Side-chain replacements in a minibinder against 8-oxoguanine DNA glycosylase/AP lyase

A surface rich in charged and hydroxyl-bearing side chains is hard to bind, because a partner must compensate for the water it displaces and avoid crowding like charges. This site on the 8-oxoguanine DNA glycosylase/AP lyase from the Bacteroidota/Chlorobiota group posed that problem: its helices presented mostly glutamate, arginine and serine, beside a small nonpolar patch on a loop.

Target sequence: MMKGSAQKSELETLKRLYRKKRSAIRERLSEFSSVPTSEYFYELAYCLLTPQSSAVHADRAVETLRSHLFSEQGGNPEQLLRNPAHYIRFHRTKARHLLLARAGFPAVLQALSNGRPAGEVREWLVKNVKGLGYKEATHFLRNIGKNNGLAILDRHILRNLKRYGSIRSVPKALTRRKYLAIEQRFKAFSQQIGIPPDELDLLFWSTETGEIRK

Starting 70-residue minibinder: MSAVERAKAARALFRAAKRLWARGGAKAERGYEEFYRQKRLYDLAKKSRDRREARRAFRLMRRALEKMRQ

Modelled complex:
């Protein structure tokens, strides 16, 4: 809950930034919806690789996987992830997760195309894709334009929810129950300020980094 | 061409590629997939400040779009 004139001033500053960035934010969202289905496996791979690794390293590791036709031909990706030029933490575990995701990818495509609400698709992904938690599953859905207002509760987003009084503290870990509860608070804040959830996600990230995120 | 001019041109290429992709058909789908592959490489090179690769990927984006138009 926003209190005092300083918090009211911060909210007005956020709304002014939104108006300045709205066009770029909407264009970025359009890019997510313009990802061809042939790229969905590699967007999933990206989200399996980003935990505790930089986004740039994950991007380059995915490009290495693509160049070796990993989606089509398989193989052991472990050595591809060991590359010092794009260091990937926990590369052996993540290689195993990639192999499992590849083997199960037809079922992922089916879950994405059966008309279910995005929240139900996310529950399925968390249950059925090893290495994918709520944050990573939501990130995957956003990166292919299918998150439909679900929120990626990373540290930048959580910090902003605290800043504007939507949550009292940034939790160290998120159970399913806490993730869903905080996500509902995010949606309520979005409604309160008149900024759609998908746009607010990118806006908050921009206030932390100065850039609109992948 | 400057990096700023290239970025503006890349956005225009992307809009044009999406319009051609929306027409449908196997040729449009294959062409868009190649365009999209080069766009990803361009975006990655730009974030890594790899100007040589950004110029190469941009040129290949343009070529892919030209093939889609044929």

All structures and outcomes reported here were computed and remain unverified by experiment. Each variant was made from the running best and compared with it, and only improvements were carried forward. Replacements always refer to the binder.

1. Arg11Glu reversed the charge of a first-helix residue that grazed target Glu27. The variant was dropped, as it was predicted to bind worse. The new carboxylate lay near that of Glu27, suggesting repulsion.

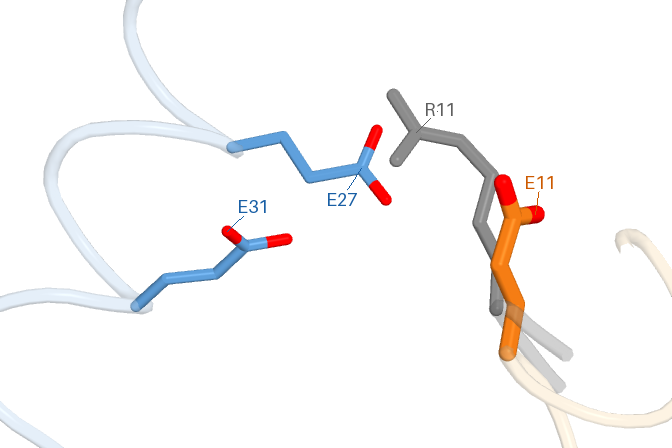
Arg11Glu near target Glu27 and Glu31, with the old side chain gray, the new one orange and target residues blue. Dashes in these pictures mark polar contacts in a single prediction; the discussion ignores those that don't recur across predictions.

2. Ser48Trp replaced a second-helix serine that hydrogen-bonded to target Arg60. Predicted recognition was far poorer than in the running best. Tryptophan rested against Arg60 without the hydrogen bond, and binder Leu44 lost its contact with that arginine, so the indole was probably too bulky.

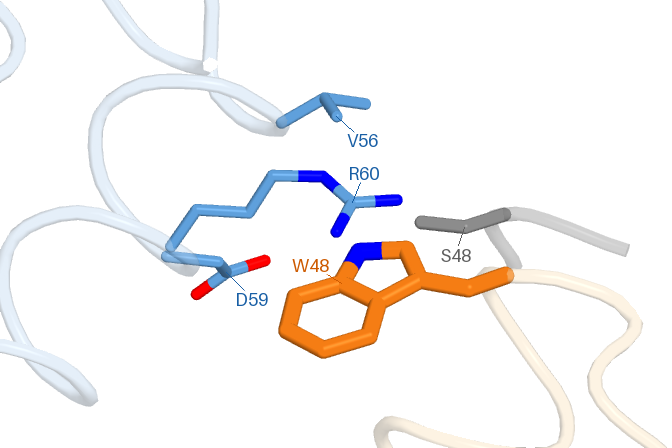
Ser48Trp with target Val56, Asp59 and Arg60.

3. Tyr32Phe removed the hydroxyl from a second-helix residue that hydrogen-bonded to the backbone of target Ser34 and lay against Pro36. With it in place, the modelled target was engaged about as well as by the running best. Phenylalanine contacted both residues, implying that the hydrogen bond was dispensable.

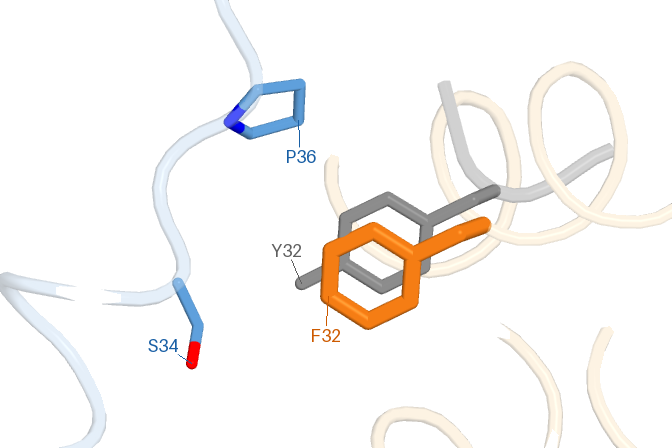
Tyr32Phe with target Ser34 and Pro36.

4. Phe14Met replaced a first-helix ring seated against target Glu31 and Ser34. The variant was dropped for weaker predicted binding. Methionine only brushed Ser34, and a new hydrogen bond from binder Lys18 to that serine apparently did not offset the lost packing.

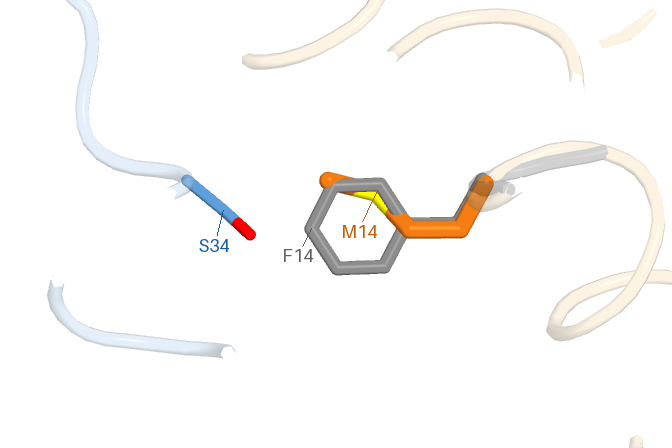
Phe14Met with target Ser34, the old binder superimposed on the new pose.

5. Lys18Arg exchanged a first-helix residue that hydrogen-bonded to target Ser30 and leaned on Ser34. Predicted recognition improved, and this variant became the running best. Arginine made the same contacts, leaving the gain unexplained, although its guanidinium may offer better hydrogen-bond geometry.

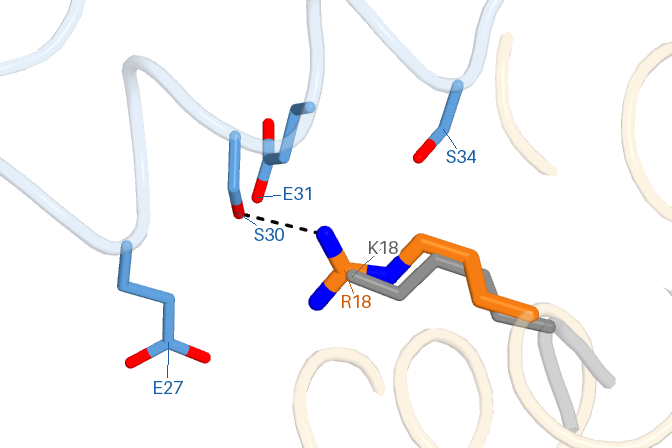
Lys18Arg with target Glu27, Ser30, Glu31 and Ser34.

6. Arg11Val put a small nonpolar residue where arginine had skimmed target Glu27. The target was predicted to be engaged about as well as before. Valine packed against Glu27, while binder Glu33 gained packing with target Ser38 and binder Lys39 with target Glu31. Binder Asp43 also approached the like-charged Glu31, possibly cancelling those gains.

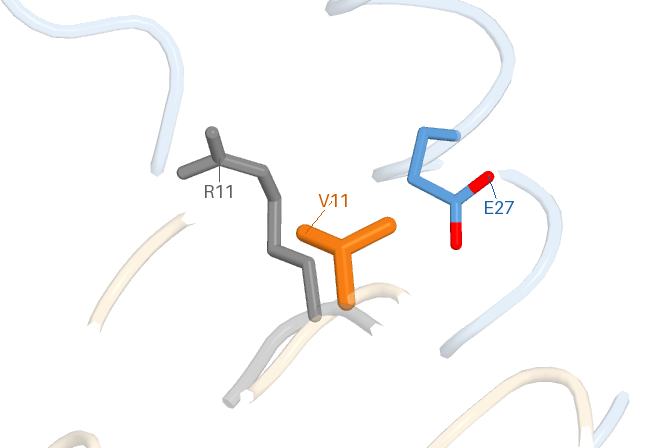
Arg11Val with target Glu27.

7. Gln38Phe changed a second-helix residue with no persistent target contact. The variant was predicted to bind better and was kept as the running best. Phenylalanine also lacked a lasting contact, but binder Glu33 and Arg37 gained packing against target Ser38 and Arg66, respectively. The benefit was presumably indirect, perhaps through the arrangement of the binder's helices.

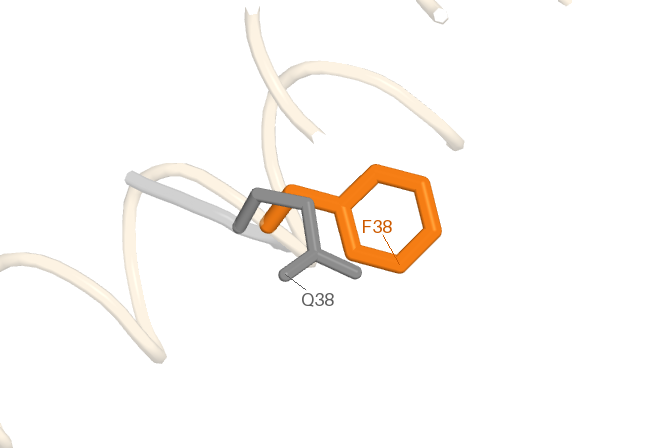
Gln38Phe, with no target residue close enough to be drawn.

8. Tyr32Met removed the ring that lay against target Ser34 and Pro36, along with its hydrogen bond to the Ser34 backbone. Computed recognition roughly equalled that of the running best. Methionine met both residues only lightly, while binder Lys47 reached target Val56 and binder Lys39 neared the like-charged target Arg213. The ring therefore seemed inessential.

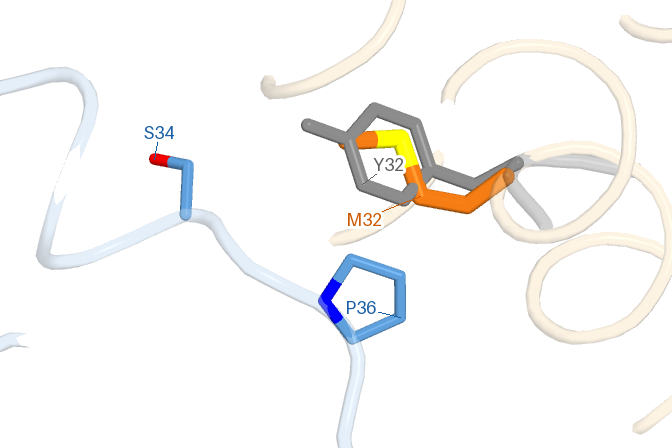
Tyr32Met with target Ser34 and Pro36.

9. Leu41Tyr enlarged a second-helix residue resting against target Glu63. With it in place, the modelled target was engaged far worse than by the running best. Tyrosine found no stable contact, the binder shifted, and binder Tyr32 lost its packing against target Ser34. The larger, rigid side chain probably did not fit.

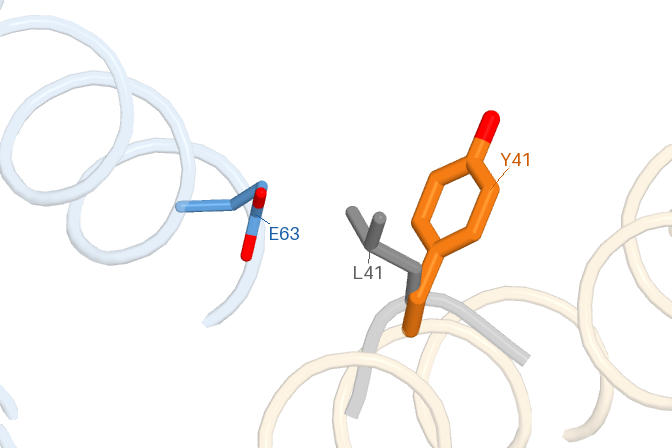
Leu41Tyr with target Glu63.

10. Arg18Leu replaced the arginine that hydrogen-bonded to target Ser30 and lay along Ser34. The variant was expected to bind worse and was dropped. Leucine only grazed Ser34, and packing was lost between binder Tyr32 and target Ser34 and between binder Arg37 and target Arg66. These losses apparently outweighed the separation of binder Lys39 from the like-charged target Arg28.

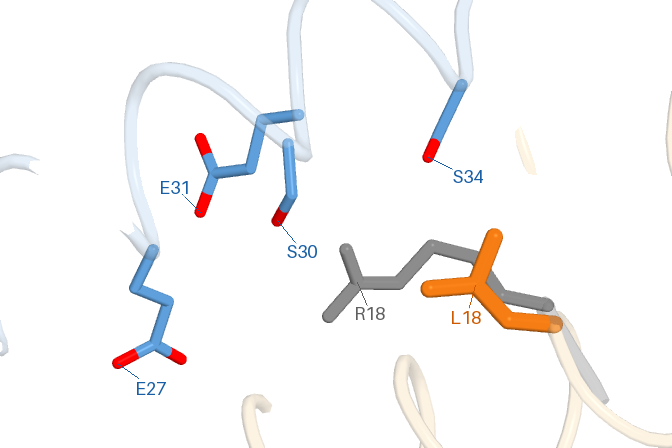
Arg18Leu with target Glu27, Ser30, Glu31 and Ser34.

11. Glu33Gln neutralized a second-helix residue that touched target Pro36 and Ser38 and hydrogen-bonded to the latter. Predicted recognition was about equal to that of the running best. Glutamine kept both interactions with Ser38, suggesting that the charge was unnecessary.

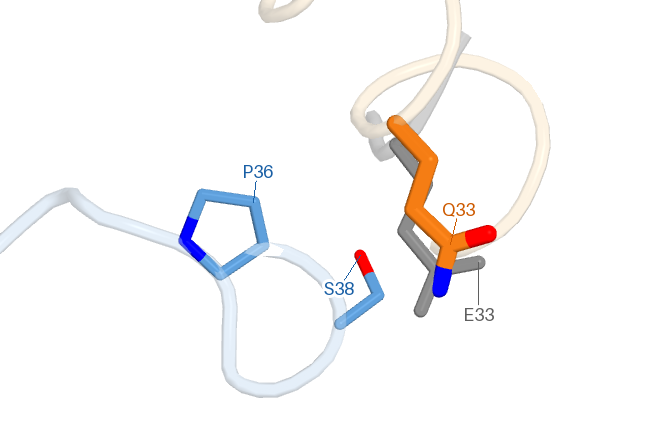
Glu33Gln with target Pro36 and Ser38.

12. Tyr36Arg replaced a second-helix ring covering target Val35, Pro36 and Glu39. With arginine in place, predicted engagement was far worse. The binder could not be placed reliably, so no new contacts could be assigned. A flexible, charged chain was plausibly a poor cover for the nonpolar loop.

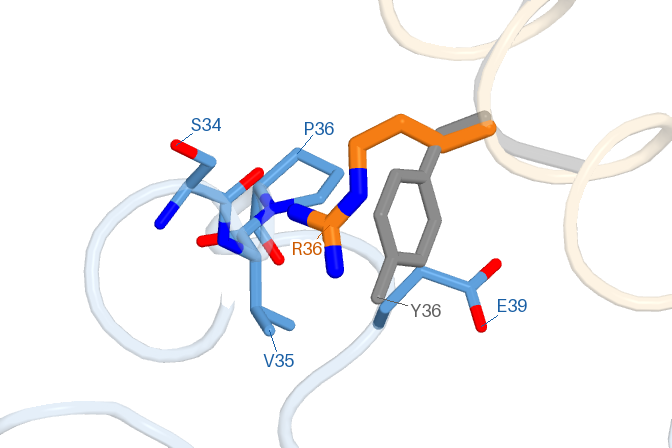
Tyr36Arg superimposed on the earlier design's pose, with target Ser34, Val35, Pro36 and Glu39.

13. Glu33Asp shortened the side chain that contacted target Pro36 and hydrogen-bonded to Ser38. The variant brought no clear predicted gain or loss. Aspartate retained the hydrogen bond without the packing, and binder Lys47 gained contact with target Lys214. Length at position 33 appeared to matter little.

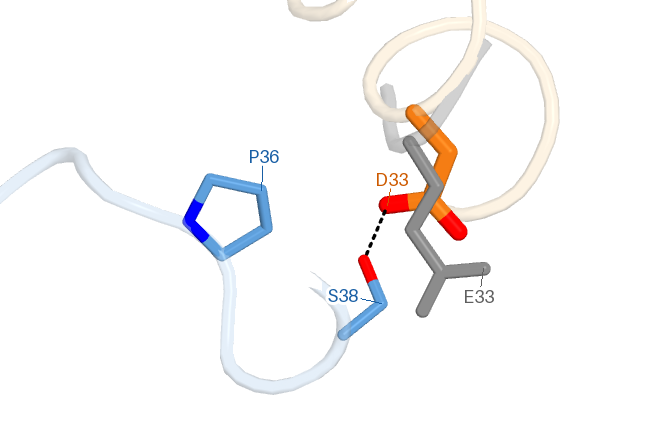
Glu33Asp with target Pro36 and Ser38.

14. Ser48Leu removed the hydroxyl that hydrogen-bonded to target Arg60. Predicted recognition improved, making this variant the running best. Leucine packed against Arg60, although binder Lys39 drew near the like-charged target Arg213. A medium aliphatic side chain probably suited the hydrocarbon stem of Arg60 without the crowding inferred for tryptophan.

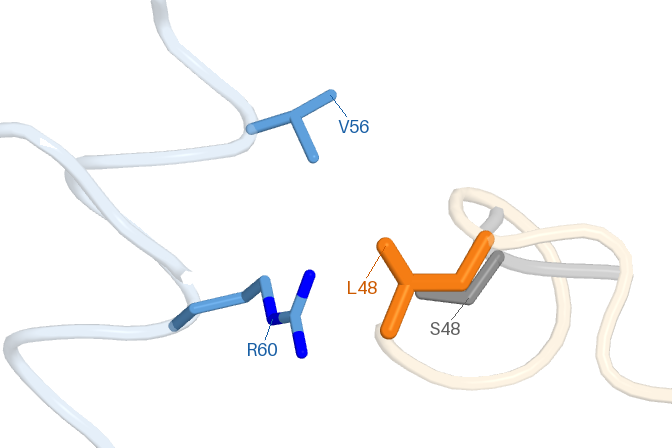
Ser48Leu with target Val56 and Arg60.

15. Arg18Asp put a short acid where arginine had hydrogen-bonded to target Ser30 and contacted Ser34. The variant was dropped, with far worse predicted binding. No dependable bound arrangement emerged. Aspartate likely lacked the necessary reach and may have been repelled by target Glu27 and Glu31.

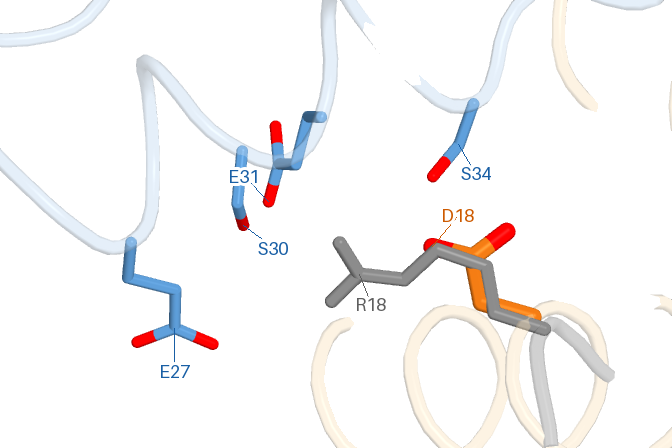
Arg18Asp superimposed on the earlier design's pose, with target Glu27, Ser30, Glu31 and Ser34.

16. Trp21Arg replaced a first-helix indole lying against target Ser34 and Pro36. In this variant, computed recognition about matched that of the running best. Arginine hydrogen-bonded to the Ser34 backbone and binder Glu33 gained contact with target Pro36, which together may have compensated for the missing ring.

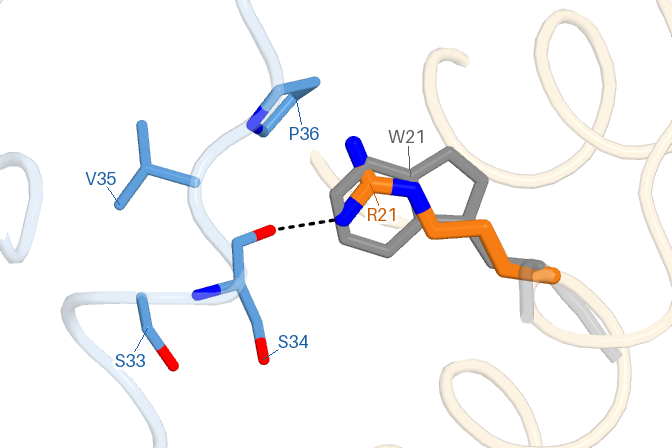
Trp21Arg with target Ser33, Ser34, Val35 and Pro36.

17. Leu44Ala truncated a second-helix residue nestled among target Asp59, Arg60 and Glu63. With it in place, the modelled target was engaged far worse than by the running best. Alanine maintained no contact, presumably because a methyl group could not reach those side chains.

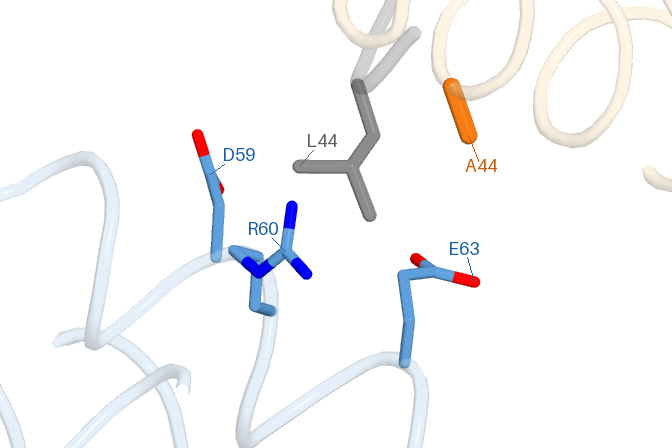
Leu44Ala with target Asp59, Arg60 and Glu63.

The best design of the series carried Lys18Arg + Gln38Phe + Ser48Leu. It ranked far above the start, and its interface was predicted with confidence.

Final sequence: MSAVERAKAARALFRAARRLWARGGAKAERGYEEFYRFKRLYDLAKKLRDRREARRAFRLMRRALEKMRQ

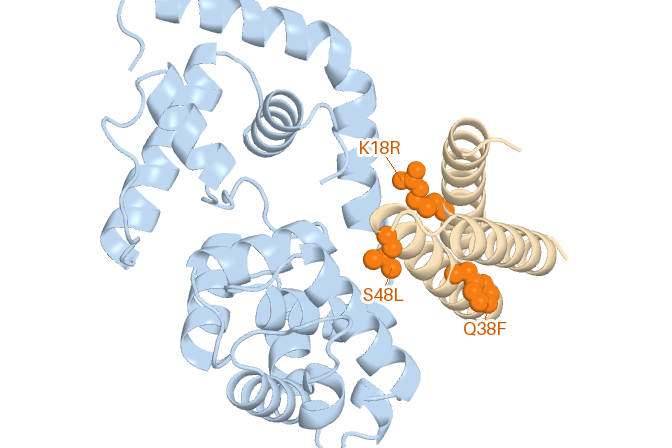
The final complex, with the target pale blue, the binder pale orange and side chains differing from the start as orange spheres.

Despite the site's polarity, the predictions favored well-fitted nonpolar packing. Binder Tyr36 covered target Val35 and Pro36, and binder Phe14 set a second ring against target Glu31 and Ser34. Binder Leu41, Leu44 and Leu48 lined the target helix bearing Asp59, Arg60 and Glu63. Binder position 18 did best with a long, positive hydrogen-bond donor for target Ser30, preferably arginine, and phenylalanine at 38 helped without steady target contact.

Binder positions 21, 32 and 33 tolerated the individual replacements tried, although every residue tested at 33 retained a hydrogen bond to target Ser38. The predictions disfavored acids at binder positions 11 and 18, leucine at 18, methionine at 14, arginine at 36, bulky aromatics at 41 and 48, and truncation at 44.